# Minibinder design against SatD

The target was a bacterial protein of the SatD family.

Target sequence: MRKYSALIIDLKKSRDYKQTDRINLQNYIKNIISALNKIFGNVLELNVVFSAGDEVQGLFSSPQAAYLYLRLFNMLIRPVEIRAGIGIGEWSVRIDSGISTEQDGPAYHNARYAIDNVEDSLGYSTLLFSDSPNDIYINSAINTAAILVKNQSKYQNELFLLSELMYPIDIGGALQLDRFVELNSLIAQKNQIGYYTMWRSSRSISKCPLSVHLDLNLACSPIDALADEKQFYVSSGRVKGLPAKLAKLLGTSRQNMDKSIKAGNIYQARNSAVVALKLMNQYNLEDR

Starting binder: DTEEVREKRRAQMRVLEEKIRQLAKNLSDDQPIFILGFIAVLYIQLEAALNQSDGDDDFDLEDFFKKNFGISIDEFFDAFFNS

Computed backbone of the complex, before any changes:
């Protein structure tokens, strides 16, 4: 009777990469899921693992957990484009291996259906699928955030990630945020991977480096997306003091940071993610 | 887009944000949360479009809005305030 959430992520156009880039990307993905599996340890029923080729799969206690994992994965893997499916349903076939790819049931069927039916013509990269006619509203919020992130420059993507590291969006304290320090080495690795220089929207990217020393000794101040249902409004992902903290970290003025945050639609992308989480919270996972 | 038009749009957005806040505060069985979520997403999309208008001299906010929402910005606000 309890419902779970399966997540499937695959890479778009992976066959277009040179072999050395593909090897480096696969190693980087391995390191991403290793770090995220630790951060999400309390909400993973079964760890995210490679399922086939460049596809990864895992099982989560809730769709909110699956979405937050996907969200962070996407931030870390940019500019590589992905597709994703989130399936909500029962976990009816449970193999005692603890390995997600050996399991089966409605959650996994719905995740496979979701990723196979992503509406690319709408600009969508993700589909969440359940038996609810309300999925369309959740998917609108998920994909609004994803489209805004897709349109960000390299600099804006990195500001967005820094904003998340300082003010992570969480669900009732579920994430092991003391493990966020593991993301520092991933960001350093990302800058060294050749595919990152393929950032096409920024042909002058080699001349506009984000000069970020990622010192995550800064305290994380999480935002609980589920804490206050009466604050279901569009500013929930906005954090007072964020521009000042980013300006201090990057050695620039608060005014420059305000402009950069606005240009990257960082608050809008964060707000849309919070809307998605609040809508997912309306689903009853314990019902029959 | 003139600065006067941009100020009008920002003022309209502040009114819309306050209406969303009031709806969320008084949520009931007759106002399904998924419809409120839809309105919040539309607000976020419009806010993002306004941000592009401020930062890109070649960006045509009216054209972008009409292509993405199928009506003019004024028609959208008139429909919202008259519903």
């Amino acid at each position: 009777m309890r419902k779970y959430s399966a997540l499937i992520i695959d890479l778009k156009k992976s066959r277009d990469y040179k072999q050395t880039d593909r090897i480096n990307l696969q190693n980087y993905i391995k390191n991403i899921i290793s770090a995220l599996n630790k951060i999400f340890g309390n909400v993973l029923e079964l760890n995210v693992v490679f399922s086939a080729g460049d596809e990864v799969q895992g099982l989560f206690s809730s769709p909110q957990a699956a979405y937050l994992y996907l969200r962070l994965f996407n931030m870390l893997i940019r500019p590589v484009e992905i597709r994703a499916g989130i399936g909500i349903g029962e976990w009816s076939v449970r193999i005692d291996s603890g390995i997600s790819t050996e399991q089966d049931g409605p959650a996994y069927h719905n995740a496979r259906y979701a990723i196979d039916n992503v509406e690319d013509s709408l600009g969508y990269s993700t589909l969440l699928f359940s038996d609810s006619p309300n999925d369309i509203y959740i998917n609108s919020a998920i994909n609004t955030a994803a489209i805004l992130v897709k349109n960000q420059s390299k600099y804006q993507n990195e500001l967005f990630l820094l904003s998340e590291l300082m003010y992570p969006i969480d669900i009732g304290g579920a994430l092991q945020l003391d493990r966020f320090v593991e993301l520092n080495s991933l960001i350093a690795q990302k800058n060294q991977i050749g595919y990152y220089t393929m950032w096409r929207s920024s042909r002058s990217i080699s001349k506009c480096p984000l000069s970020v020393h990622l010192d995550l000794n800064l305290a994380c101040s999480p935002i609980d997306a589920l804490a206050d249902e009466k604050q279901f409004y569009v500013s929930s992902g906005r954090v007072k003091g964020l521009p000042a903290k980013l300006a201090k970290l990057l050695g620039t003025s608060r005014q420059n940071m305000d402009k950069s945050i606005k240009a990257g639609n960082i608050y809008q992308a964060r707000n849309s993610a919070v809307v998605a989480l609040k809508l997912m919270n309306q689903y009853n996972l314990e019902d029959r | 887009d003139t600065e006067e038009v941009r100020e009008k749009r920002r003022a309209q957005m502040r009114v819309l944000e306050e209406k969303i806040r009031q709806l969320a505060k008084n949520l009931s069985d007759d106002q399904p949360i998924f419809i409120l979520g839809f309105i919040a997403v539309l607000y976020i999309q419009l806010e993002a479009a306004l941000n592009q208008s401020d930062g890109d001299d070649d960006f045509d906010l009216e054209d972008f809005f009409k292509k993405n929402f199928g009506i003019s910005i004024d028609e959208f606000f008139d429909a919202f305030f008259n519903s």

All structures and binding effects described here were predicted by computation, and none was measured.

## 1. F34->W + V41->I

Binder F34 sat among target N134, Y137, I138, L279, Q282 and Y283, while binder V41 lay against target A141, T144 and V275. The pair was flagged as a possible no-op for predicted affinity, so the starting design remained the current lead.

W34 kept the same neighbours, and I41 traded target T144 for S272. Both sites apparently had room for a somewhat larger hydrophobic group.

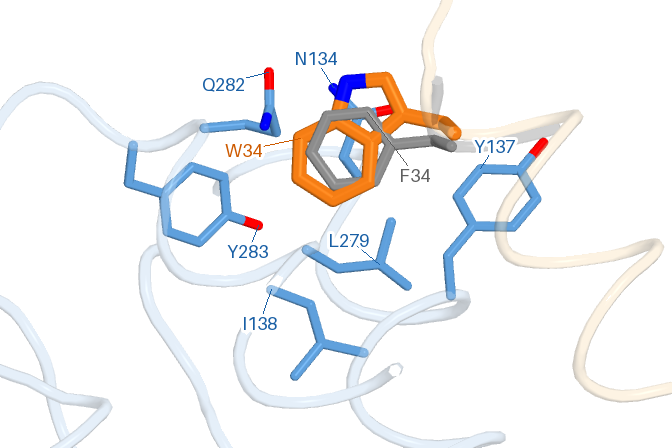
F34->W, with the old side chain in gray, the new one in orange, and target N134, Y137, I138, L279, Q282 and Y283 in blue. Here and below, any dashes link polar atoms that lie close in one sampled model; the description keeps to bonds found in a majority of the models.

## 2. E17->K + I20->L + L36->T

Binder E17 and I20 grazed target Y233, and binder L36 rested on target F232. Relative to the current lead, the variant was predicted to be an equivalent binder and was not kept.

None of the new residues held a lasting contact, which suggested that the old contacts contributed little.

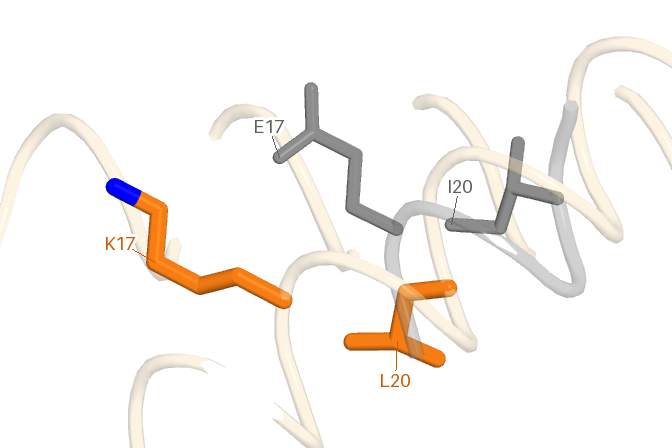
E17->K + I20->L, with the old binder laid onto the new pose and no target residue close enough to draw.

## 3. A24->Q + D57->F

Neither A24, in the binder's first helix, nor D57, in a loop, had a consistent partner on the target. For predicted binding, the pair was beneficial, and the variant became the current lead.

Q24 reached target Y233, and F57 settled onto target I147 and L148. Covering that hydrophobic patch with an aromatic ring plausibly helped, though neither mutation was tested alone.

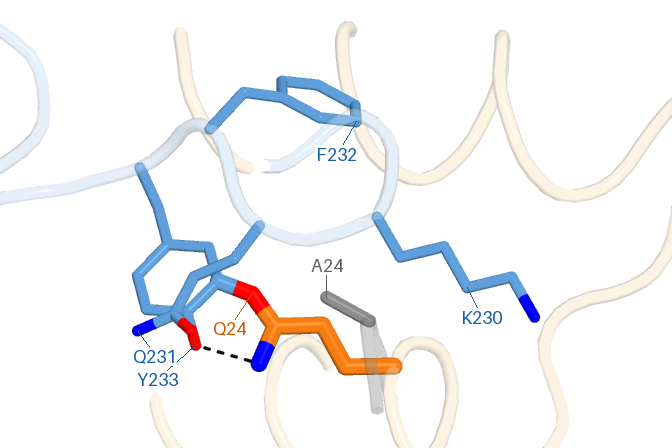
A24->Q with target K230, Q231, F232 and Y233.

## 4. F34->Y + Y43->Q

Binder F34 occupied the pocket around target I138 and L279, and binder Y43 leaned on target V234. This step was flagged for a predicted affinity loss and dropped.

Y34 retained the pocket contacts, but Q43 only brushed target Y233. The binder shifted, and its F57 left target I147 and L148. Either a hydroxyl in a largely nonpolar pocket or the loss of hydrophobic bulk at 43 could have been responsible.

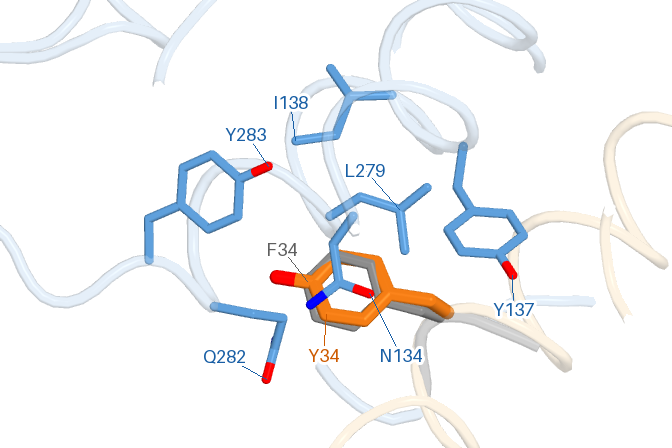
F34->Y with target N134, Y137, I138, L279, Q282 and Y283.

## 5. Q31->M + Y43->E

Binder Q31 had no stable contact, while Y43 touched target V234. Compared with the current lead, the variant was modelled as a poorer binder and was discarded.

M31 found no partner, E43 lay against target Y233, and binder F57 again lost its patch. A charged side chain at 43 may have supported the interface less well than a hydrophobic one.

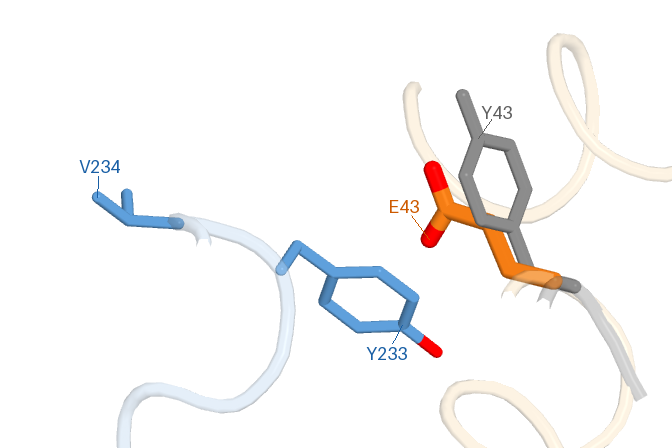
Y43->E with target Y233 and V234.

## 6. I33->V + N51->G

Binder I33 contacted target F232 and Q282. Binder N51 lay against target K262 and hydrogen-bonded to N265 and Q268. As far as computed binding went, the mutations were detrimental, and the lead stood.

V33 kept only target Q282, G51 lost all of the asparagine's contacts, and binder A48 came off target L148. The missing hydrogen bonds and glycine's weak helix propensity were likely costs, although the shorter residue at 33 may have contributed.

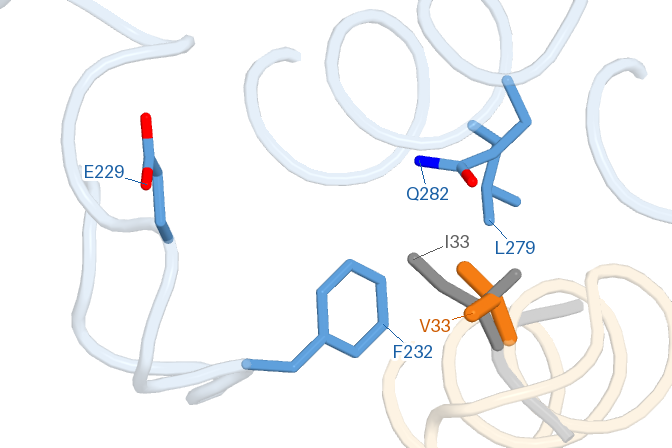
I33->V with target E229, F232, L279 and Q282.

## 7. I44->K + E47->Y

Binder I44 fitted against target Q268, N271 and S272, and binder E47 hydrogen-bonded to that same Q268. The pair drew a flag for a large predicted affinity loss and was rejected.

The variant could not be placed reliably, leaving no contacts to interpret. Burying a lysine or crowding in a tyrosine might have disrupted the fit.

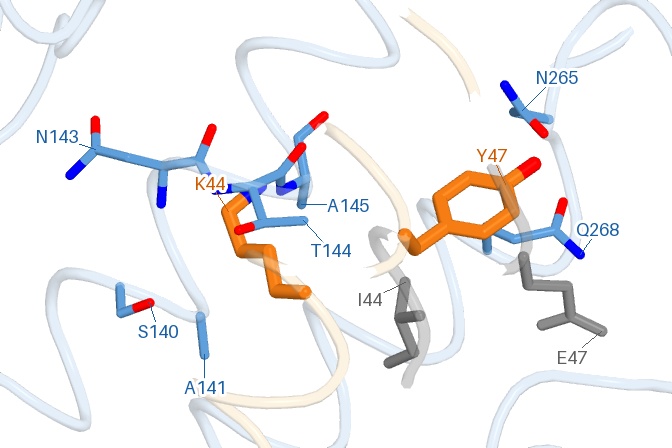
I44->K + E47->Y laid onto the earlier design's pose, with target S140, A141, N143, T144, A145, N265 and Q268.

## 8. P32->D + D56->S

Binder P32 made no lasting contact, and D56 formed a backbone hydrogen bond to target N151. Relative to the current lead, the result was a better predicted binder and took its place.

D32 had no partner either, and S56 kept the backbone bond, but binder Q31 gained a hydrogen bond to target N134. Removing proline may have let the start of the second helix adjust, though the two effects were not separated.

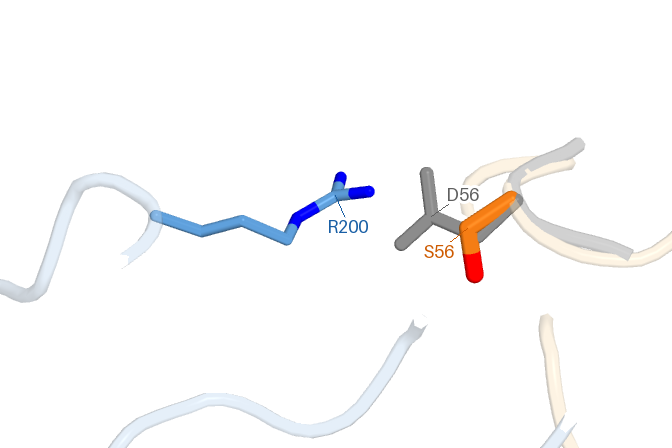
D56->S with target R200.

## 9. F38->L + F69->Q

Binder F38 rested on target Y137, while F69, in the binder's third helix, had no regular target contact. For modelled binding, this step was strongly detrimental and was not kept.

L38 still met target Y137, Q69 skimmed target L122 and Y124, and binder F57 lost its patch. Leucine may have been a poor substitute for the aromatic ring, but this step alone could not assign the loss.

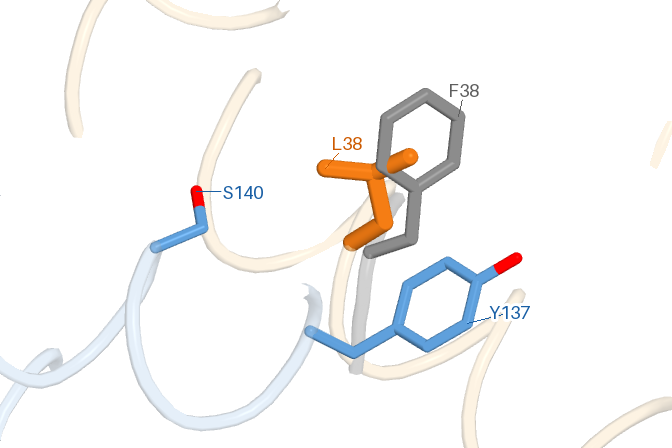
F38->L with target Y137 and S140.

## 10. F34->V + E47->P

Binder F34 filled its pocket beside target Y137, and binder E47 hydrogen-bonded to target Q268. The flag here was a large predicted drop in affinity, so the lead was unchanged.

No dependable binding pose emerged. Valine probably underfilled the pocket, and proline could have distorted the main binding helix.

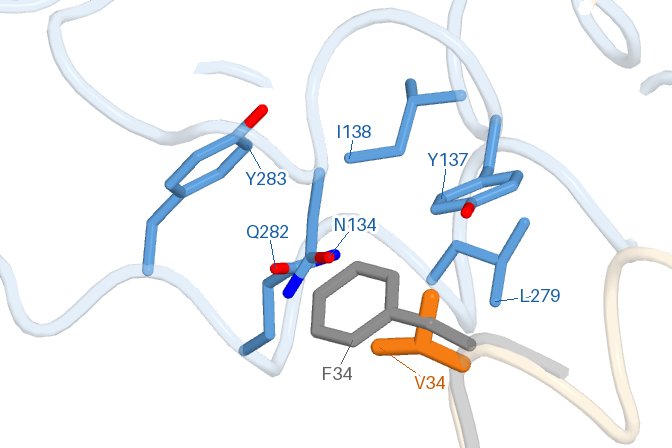
F34->V with target N134, Y137, I138, L279, Q282 and Y283.

## 11. D30->P + D63->E + K67->L

Binder D30 just reached target Q282, while binder D63 and K67 had no settled contacts. Against the current lead, the variant was computed to bind about equally well and was set aside.

None of the replacements engaged the target steadily, consistent with peripheral positions.

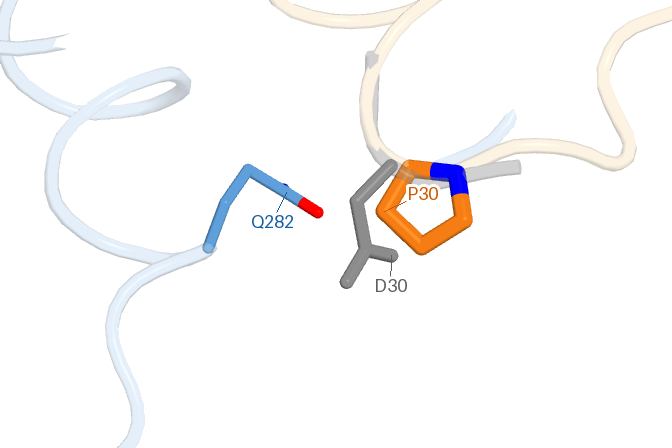
D30->P with target Q282.

## 12. Q31->E + V41->S

Binder Q31 hydrogen-bonded to target N134, and binder V41 touched target A141 and T144. In terms of predicted binding, the pair was neutral and was not adopted.

S41 stayed against target A141 and gained a hydrogen bond to S140, while binder F38, I44 and A48 picked up contacts. However, the hydrogen bonds to target N134 and from binder E47 to target Q268 disappeared. Gains and losses may have cancelled.

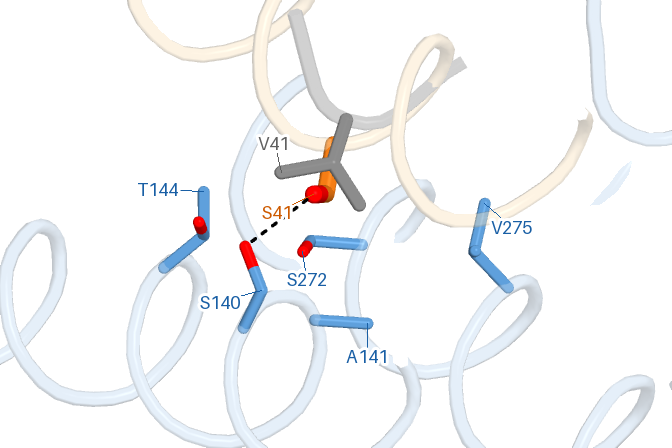
V41->S with target S140, A141, T144, S272 and V275.

## 13. Y43->L + I44->N

Binder Y43 lay on target V234, and binder I44 on target Q268, N271 and S272. This step was flagged as making little difference to expected affinity, and the lead stayed.

L43 met target Y233, while N44 remained against target Q268 and hydrogen-bonded to S272. Leucine preserved hydrophobic character, and the new bond perhaps compensated for reduced packing at 44.

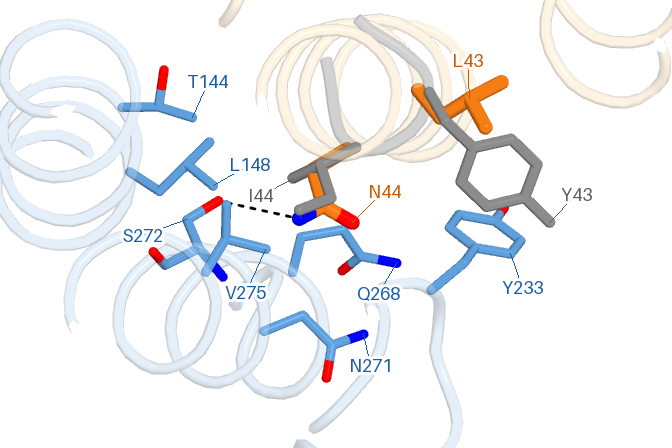
Y43->L + I44->N with target T144, L148, Y233, Q268, N271, S272 and V275.

## 14. V41->S + Q52->N + F69->Q

Binder V41 touched target A141 and T144, binder Q52 hydrogen-bonded to the backbone of target A263, and binder F69 lacked a steady partner. Relative to the current lead, these mutations made a better predicted binder and were carried forward.

S41 again bonded to target S140. N52 kept the backbone bond and added another hydrogen bond to target N265, while Q69 grazed target I136 and Y137. The added polar contacts plausibly helped, this time with binder Q31 retained, but no single mutation could be credited. The tolerance of Q69 also pointed toward F38->L as the liability in step 9.

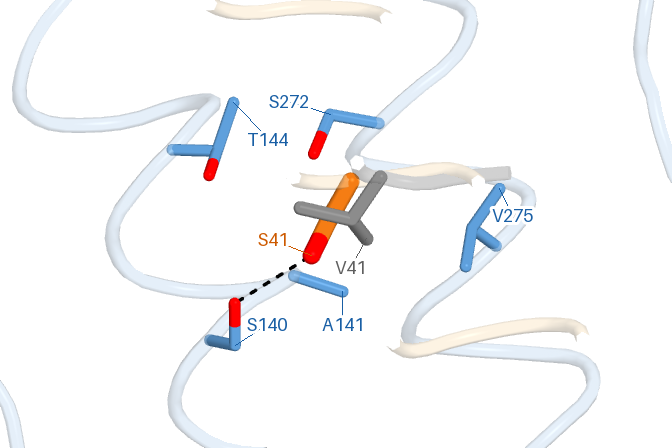
V41->S with target S140, A141, T144, S272 and V275.

## 15. F38->L + I44->N

Binder F38 now covered target Y137 and S140, and binder I44 contacted target T144, Y233, Q268, N271 and S272. As far as predicted binding went, the pair was severely detrimental and was dropped.

The variant's placement was too uncertain to show contacts. Both variants carrying L38 fared badly, whereas N44 had been tolerated in step 13, so losing the ring was the likelier cause. I44 may also have mattered more in this lead.

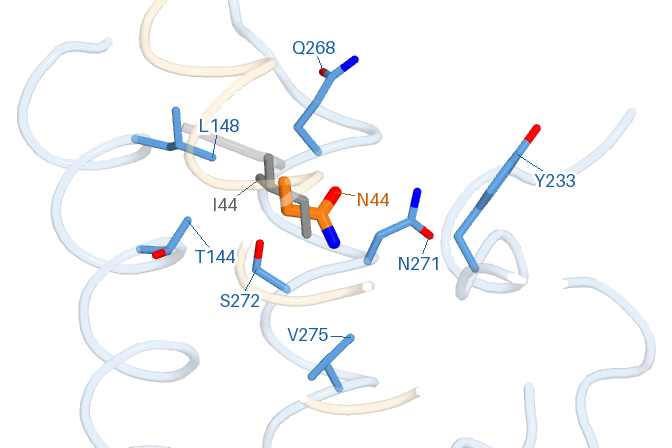
I44->N with target T144, L148, Y233, Q268, N271, S272 and V275.

## Final design and target preferences

The best design came from step 14 and was predicted to bind far better than the start, with a confidently modelled interface. It carried A24->Q + P32->D + V41->S + Q52->N + D56->S + D57->F + F69->Q.

Final binder: DTEEVREKRRAQMRVLEEKIRQLQKNLSDDQDIFILGFIASLYIQLEAALNNSDGSFDFDLEDFFKKNQGISIDEFFDAFFNS

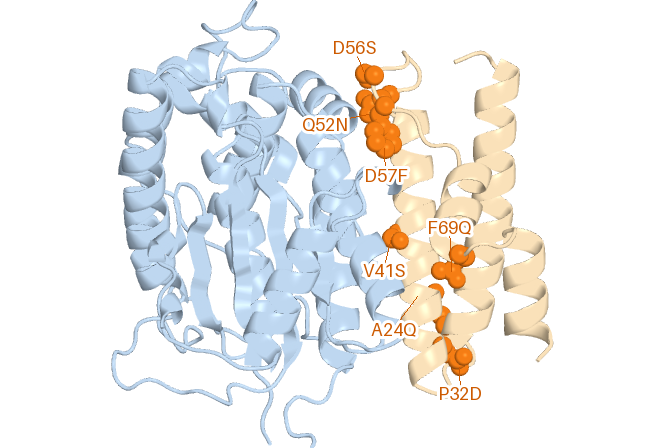
The final complex, with the target in pale blue, the binder in pale orange and side chains that differ from the start as orange spheres.

The predictions favored an interface carried by the binder's second helix and the following loop. Its apparent anchors were a large aromatic at 34 (phenylalanine or tryptophan) in the pocket around target I138 and L279, and phenylalanine at 38 against target Y137. The best design also placed F57 over target I147 and L148, and kept hydrophobic bulk at binder positions 43 and 44.

Around these, the predictions favored neutral hydrogen-bonding side chains: binder Q31 for target N134, S41 for target S140, N51 for target N265 and Q268, and N52 for target A263 and N265.

They disfavored smaller aliphatic residues at binder positions 34 and 38, glutamine or glutamate at 43, lysine at 44, tyrosine or proline at 47, and glycine at 51. Each was tested alongside another mutation, so these individual preferences remained inferences.